User: The target is an acyl-CoA thioesterase from Gemmatimonadota.

Target sequence: MMPHQVNNLGHVFGGVLLSMVDRAAAVAAMRHSGRPSVTVSIDRVDFKEPIQAGELVTCTAQVNFVGRTSMEVGVRVEAENLLSGVKRHTNNCLLTFVAIDNEHRPCPVPRLDTSDADDERRFHEGQRRREVREQLDRELEEAR

Starting nanobody, numbered sequentially along its chain: EVQLVESGGGLVQAGGSLRLSCVASGIKSNIKDFAWYRQPPGNERDWVATITRRYKNDADSVKGRFTVSRDNAKNTLYLQMNSLEPEDTATYYCWDIGNLIWGQGTLVTVSS

Backbone model:
Amino acid sequence: MMPHQVNNLGHVFGGVLLSMVDRAAAVAAMRHSGRPSVTVSIDRVDFKEPIQAGELVTCTAQVNFVGRTSMEVGVRVEAENLLSGVKRHTNNCLLTFVAIDNEHRPCPVPRLDTSDADDERRFHEGQRRREVREQLDRELEEAR
Amino acid sequence: EVQLVESGGGLVQAGGSLRLSCVASGIKSNIKDFAWYRQPPGNERDWVATITRRYKNDADSVKGRFTVSRDNAKNTLYLQMNSLEPEDTATYYCWDIGNLIWGQGTLVTVSS
């Protein structure tokens, strides 16, 4: 599994960061699926630490988990002060992409290679996140 | 800044062949993952084929007839199109996946 990086230098607003995150994730998803892929959801984006002017922002994206047509992509965001060389992890983001055909219908994606222990862990965590979301959706529908 | 220039389009009779080229130039990208798309007249862009560092994939409608390839030393992407049909008439675009950049396109017209 190869991550993809997107960088920006200068002042970064939340909307700009979200665009960087989506672009990095889209590349990772499209490299995995080998075909057009679209963002379906962004699960959580926490701006816990503000990014300051003059910092280099790096977004590193990796496909964590795949379903039949879907891909969960994790994005790690880091900021580096270029004068001091201090690097810090500012947040993680989770996005879901779906591979599509030319009629914009969902289509199958390749399986992930999970022979590495870290890849296995990410896969199981992603699978669990999907199961929990589906359970919550069922509970909310039932409470109606 | 990366720029993509497609060439090799033209008019061809059904059953014929064409080879399209896409040359990437400008500030060098470390990684070259590319795709071909086409836009038939009056329609949306359709995916044709993808080549990455690890594999190739192509659309069902062109499988067995089109072959995507790449010359990394020349930063050039190719699309060999055989057994062309009138339905293949379209403007063909290359797309740099890593940089999310399109070329300007090259027109292919297949006459019956």

All structures and effects on binding are computed estimates, untested by experiment.

Is binding predicted to survive the nanobody substitutions Thr52 to Arg and Asn57 to Thr intact?

Expert: No, it weakens sharply in the model. Both original residues sit in CDR2, where Thr52 grazes the target's Arg31 and Asn57 brushes its Ser33, Gly34 and Arg35. The variant has no reliable placement on the target, and this step cannot separate the two substitutions. The starting design remains the reference.

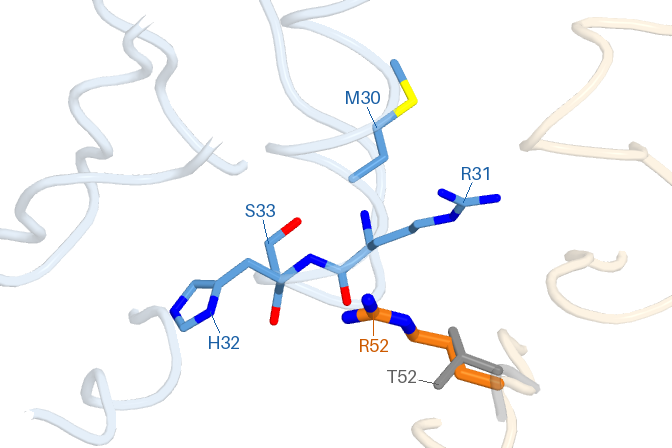
Thr52 to Arg, laid onto the earlier pose near target Met30 to Ser33, with the old side chain gray, the new one orange and the target blue. Throughout, dashed lines are the polar contacts of just the one model drawn; the discussion ignores those that don't recur across predictions.

User: Does Thr52 to Arg alone reduce the predicted affinity?

Expert: Yes, it seems to drop steeply, so the reference stands. This substitution is enough to leave the complex uncertain. A long, positive side chain may be crowded here, or repelled by the target's Arg31.

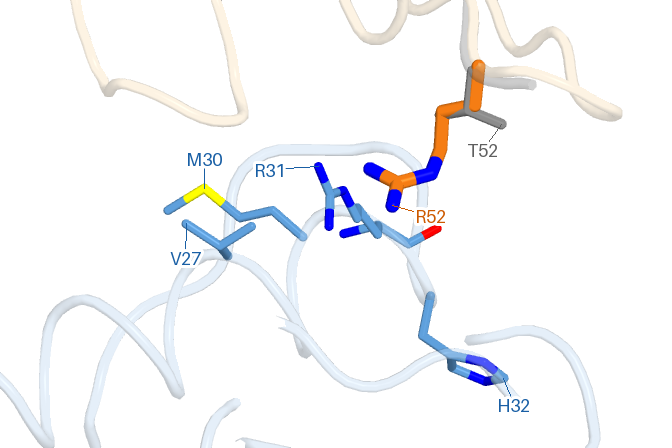
Thr52 to Arg, laid onto the earlier pose beside target Val27, Met30, Arg31 and His32.

User: Could Asp33 to Tyr cost the binder some of its modeled grip?

Expert: Yes, the predicted grip loosens greatly, and Asp33 stays. This CDR1 residue forms a salt bridge with Arg31, on a target helix. Tyrosine cannot supply the negative charge, which may be why no dependable binding arrangement emerges.

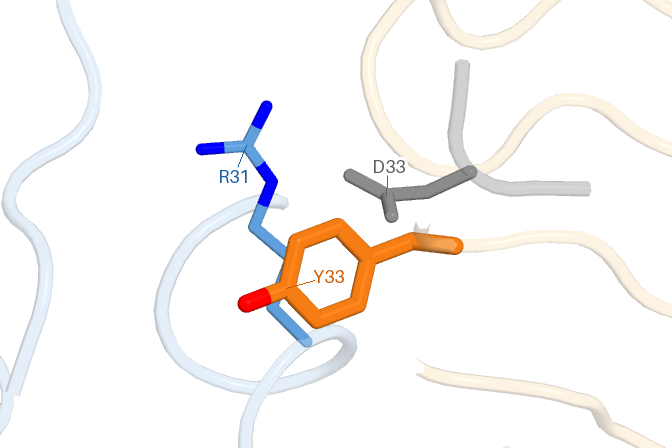
Asp33 to Tyr, with target Arg31.

User: Does predicted binding hold up under Leu100 to Met?

Expert: Yes, and it improves, making this variant the reference. In CDR3, methionine rests against the target's helical Arg23 and Val27, as leucine does, and the binder's Ile97 gains contact with target Met30. The flexible, unbranched chain may fit this surface more easily and let the loop settle.

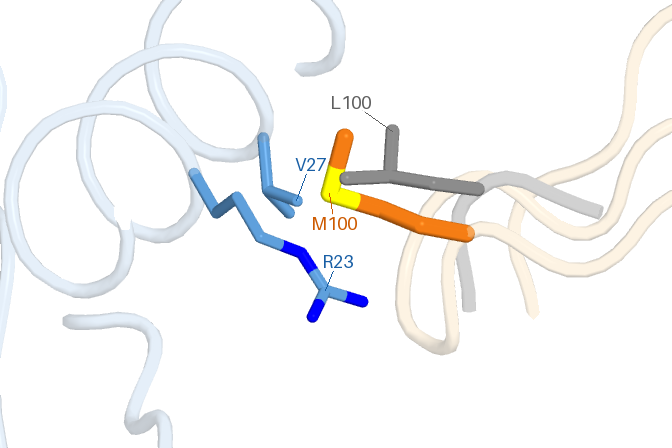
Leu100 to Met, with target Arg23 and Val27.

User: Does Thr52 to Val lower the computed affinity?

Expert: Yes, it seems to fall a long way, and the reference is unchanged. Threonine only skims target Arg31, yet with valine the model finds no trustworthy fit. The two are nearly the same shape, so the hydroxyl may matter, perhaps in supporting CDR2.

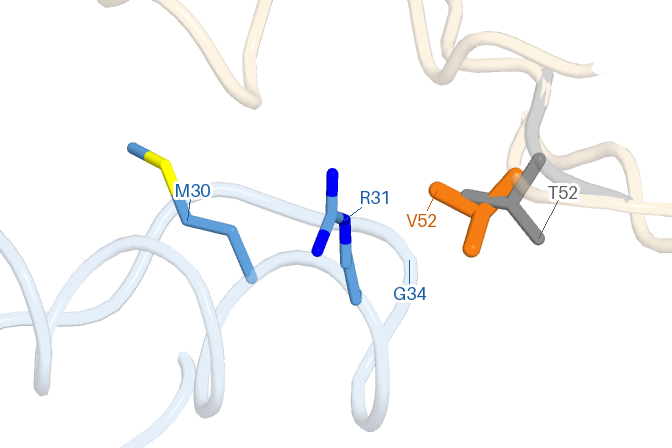
Thr52 to Val, laid onto the earlier pose near target Met30, Arg31 and Gly34.

User: Could Lys56 to Thr with Asn99 to Thr loosen the predicted grip?

Expert: No, it tightens in the model, and both join Met100 in the reference. CDR2 position 56 has no lasting target contact before or after. In CDR3, the faint contact of Asn99 with target Arg23 gives way to a backbone hydrogen bond from Thr99. The binder's Tyr55 also picks up hydrogen bonds to the backbone of target His32, Ser33 and Gly34, while Ile97 loses its contact with target Met30. The added bonds may explain the gain, though neither substitution can be credited alone.

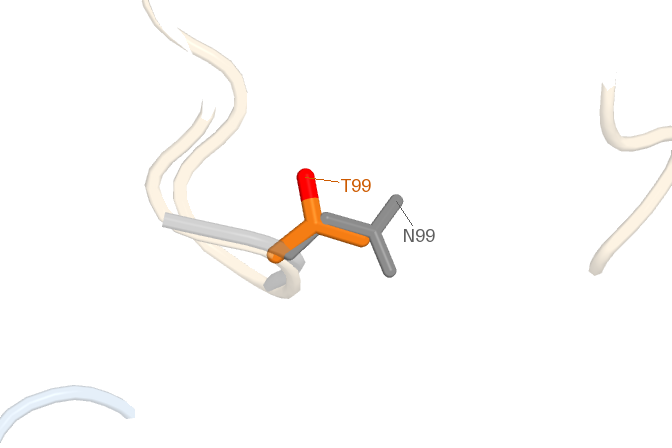
Asn99 to Thr, with no target residue near enough to be drawn.

User: On this reference, is binding expected to survive Thr52 to Arg and Asn57 to Thr?

Expert: No, it is again predicted to weaken severely, and neither is kept. Light contacts with target Arg31 and Ser33 to Arg35 give way to an unresolved complex. Arg52 is the likely cause, given its effect alone.

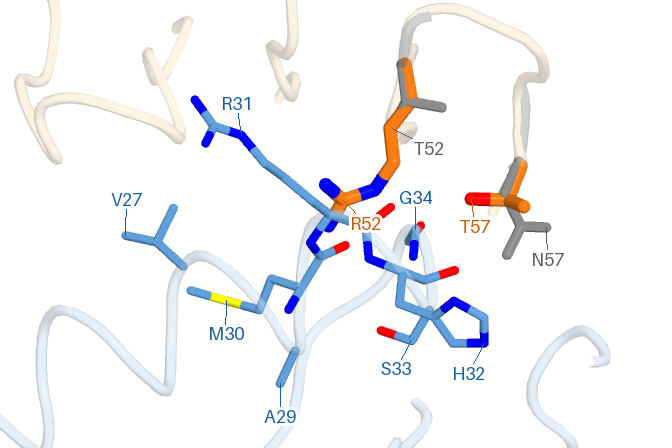
Thr52 to Arg and Asn57 to Thr, laid onto the earlier pose by target Val27 and Ala29 to Gly34.

User: Do Thr52 to Gln and Asn57 to Tyr reduce the modeled affinity?

Expert: Yes, it seems to decrease greatly, so the reference holds. Larger residues replace two that lightly touch the target between Arg31 and Arg35, and the binder cannot be placed with confidence. Glutamine is uncharged, so repulsion between like charges cannot explain this loss. Crowding at either position might.

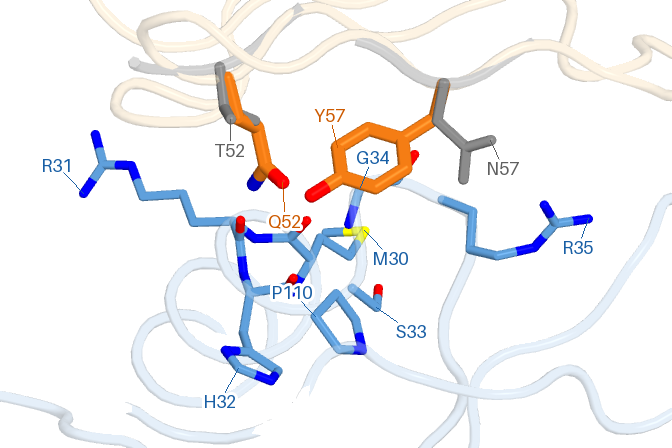
Thr52 to Gln and Asn57 to Tyr, laid onto the earlier pose near target Met30 to Arg35 and Pro110.

User: Could Asp33 to Tyr together with Gly98 to Asp cost some predicted grip?

Expert: No, the computed grip tightens, and the pair enters the reference. Tyr33 gives up the salt bridge but still lies against target Arg31. In CDR3, where Gly98 only brushes target Val27 and Arg31, Asp98 now forms a salt bridge with that arginine. The binder's Asn57 also gains a hydrogen bond to the backbone of target Gly34. Since Tyr33 fares badly alone in the starting design, a plausible reading is that Arg31 needs an acidic partner, which either loop can provide.

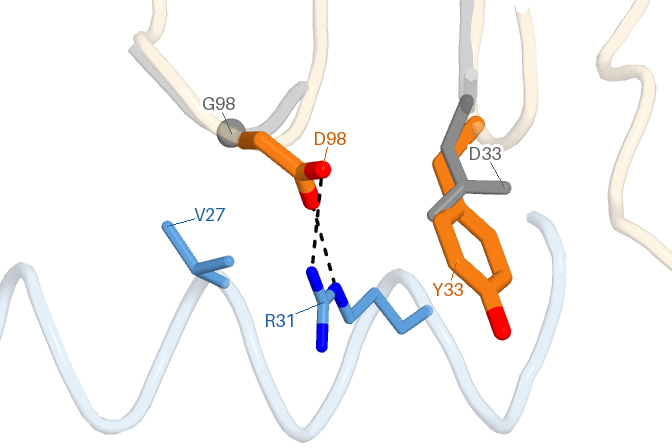
Asp33 to Tyr and Gly98 to Asp, with target Val27 and Arg31.

User: Does modeled binding come through Thr50 to Gln and Ile97 to Phe intact?

Expert: No, it is predicted to weaken greatly, and both are dropped. In the reference, Thr50 of CDR2 sits against the target's loop residue Gly34 and hydrogen-bonds to its backbone, while Ile97 of CDR3 again touches target Met30. The variant has no convincing docked position. Either larger side chain might disrupt a close fit.

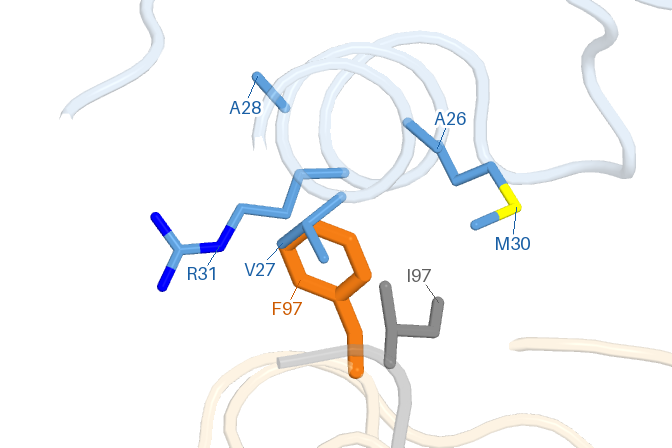
Ile97 to Phe, laid onto the earlier pose by target Ala26, Val27, Ala28, Met30 and Arg31.

User: Do Asn57 to Gln and Met100 to Ile reduce the expected affinity?

Expert: Yes, it seems to decrease sharply, leaving the reference in place. Gln57 trades the hydrogen bond to target Gly34 for one to the backbone of target Ser33, and leans on Arg35. Ile100 meets target Arg23 and Val27, as methionine does. These contacts do not explain so large a loss, and either substitution could be responsible.

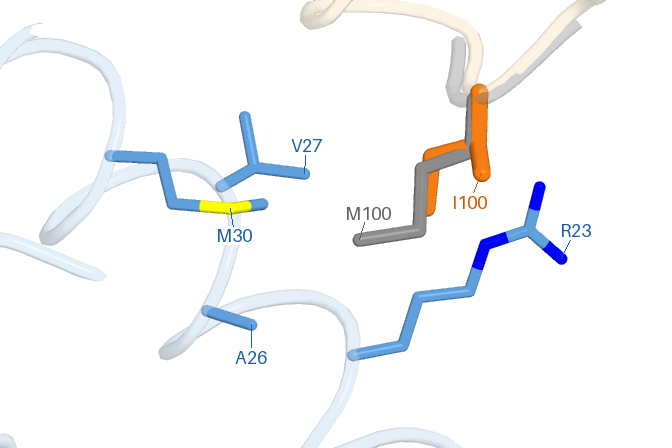
Met100 to Ile, with target Arg23, Ala26, Val27 and Met30.

User: Could Arg54 to Lys and Asn57 to Tyr weaken the computed grip?

Expert: No, the predicted grip stays about as before, so the reference is retained. Neither residue at CDR2 position 54 keeps a target contact. Tyr57 loses the hydrogen bond to target Gly34 but lies against Gly34 and Pro110, while the binder's Tyr55 loses its bond to target His32. New packing may offset the lost bonds. Tolerance of Tyr57 here also points toward Gln52 as the problem in their earlier pairing.

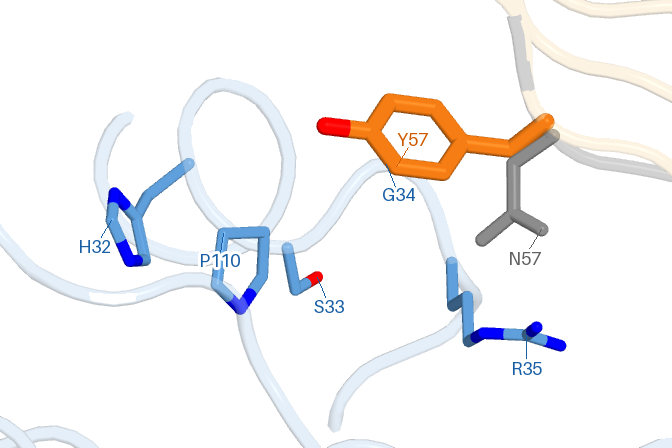
Asn57 to Tyr, with target His32 to Arg35 and Pro110.

User: Is binding predicted to survive Thr52 to Asn intact?

Expert: No, it weakens in the model, though less than with the other replacements here, and Thr52 stays. Both side chains just graze target Arg31 and Gly34, so the contacts offer no explanation. Being fairly small and polar may make asparagine a partial stand-in for threonine.

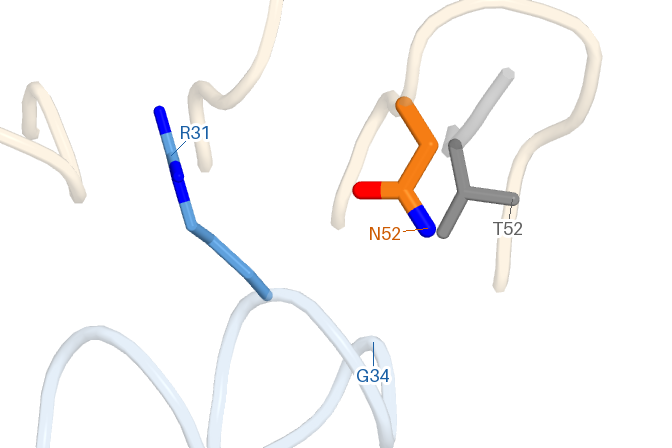
Thr52 to Asn, with target Arg31 and Gly34.

User: Do Arg54 to Lys and Tyr55 to Arg lower the predicted affinity?

Expert: No, it seems steady, and the reference does not change. Position 54 still has no stable target contact. In CDR2, Tyr55 hydrogen-bonds to the backbone of target His32 and rests on Gly34 and Pro110, whereas Arg55 keeps only the Pro110 contact. Those lost interactions therefore appear dispensable in this setting.

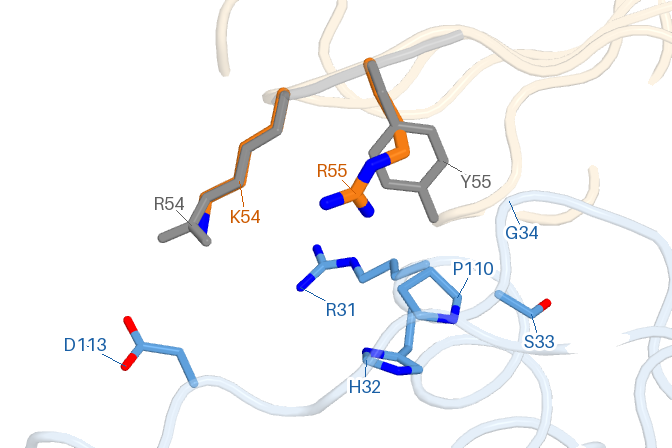
Arg54 to Lys and Tyr55 to Arg, with target Arg31 to Gly34, Pro110 and Asp113.

User: Could Tyr33 to Arg and Ile97 to Met cost the binder some modeled grip?

Expert: Yes, the predicted grip loosens drastically, and neither is adopted. Tyr33 and Ile97 lie against target Arg31 and Met30 respectively, and without them the model cannot settle on a complex. Arg33 may repel Arg31 or compete for the binder's Asp98, but Met97 could also contribute.

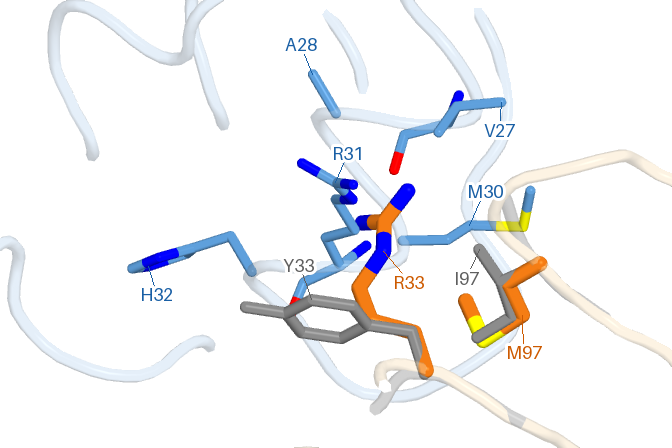
Tyr33 to Arg and Ile97 to Met, laid onto the earlier pose near target Val27, Ala28 and Met30 to His32.

User: Which design is best overall?

Expert: It is the one carrying Asp33 to Tyr, Lys56 to Thr, Gly98 to Asp, Asn99 to Thr and Leu100 to Met. It is predicted to bind far better than the starting nanobody, with a confidently modeled interface.

Final sequence: EVQLVESGGGLVQAGGSLRLSCVASGIKSNIKYFAWYRQPPGNERDWVATITRRYTNDADSVKGRFTVSRDNAKNTLYLQMNSLEPEDTATYYCWDIDTMIWGQGTLVTVSS

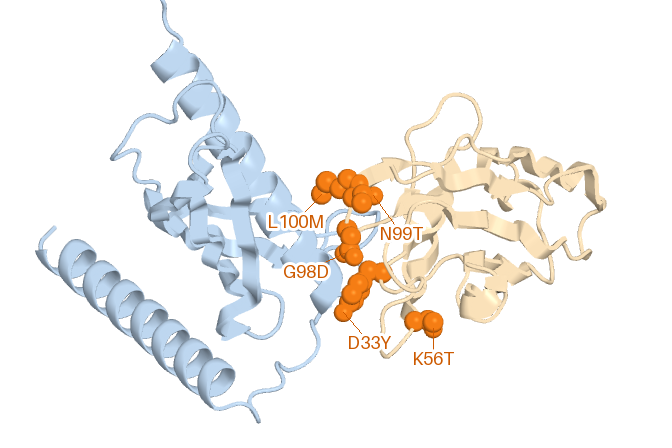
The whole final complex, with the target pale blue, the binder pale orange and side chains that differ from the start as orange spheres.

User: What does this target want from a binder?

Expert: On its helical surface, the predictions favor an acidic partner for Arg31, supplied by the binder's Asp98 with Tyr33 alongside. They also favor hydrophobic side chains, with binder Trp95 and Ile97 against target Met30, and a flexible Met100 against target Arg23 and Val27. The binder's Thr99 adds a backbone hydrogen bond to Arg23.

At the target's Gly34, the modeled interface uses small polar residues, the binder's Thr50 and Asn57, to bond to the backbone. Framework Trp47 covers target Arg35 and Pro36 and, with Asp46, contacts target Asn102, though neither framework residue is varied. Binder positions 54, 55 and 57 accept some substitutions without a predicted gain.

The predictions argue against replacing the binder's Thr52, despite its slight contact, against leaving target Arg31 without an acidic partner, and against placing arginine beside it at binder position 52 or possibly 33. Changes at binder positions 50 and 97, and Gln57 with Ile100, also warrant caution, although their losses come only from paired substitutions.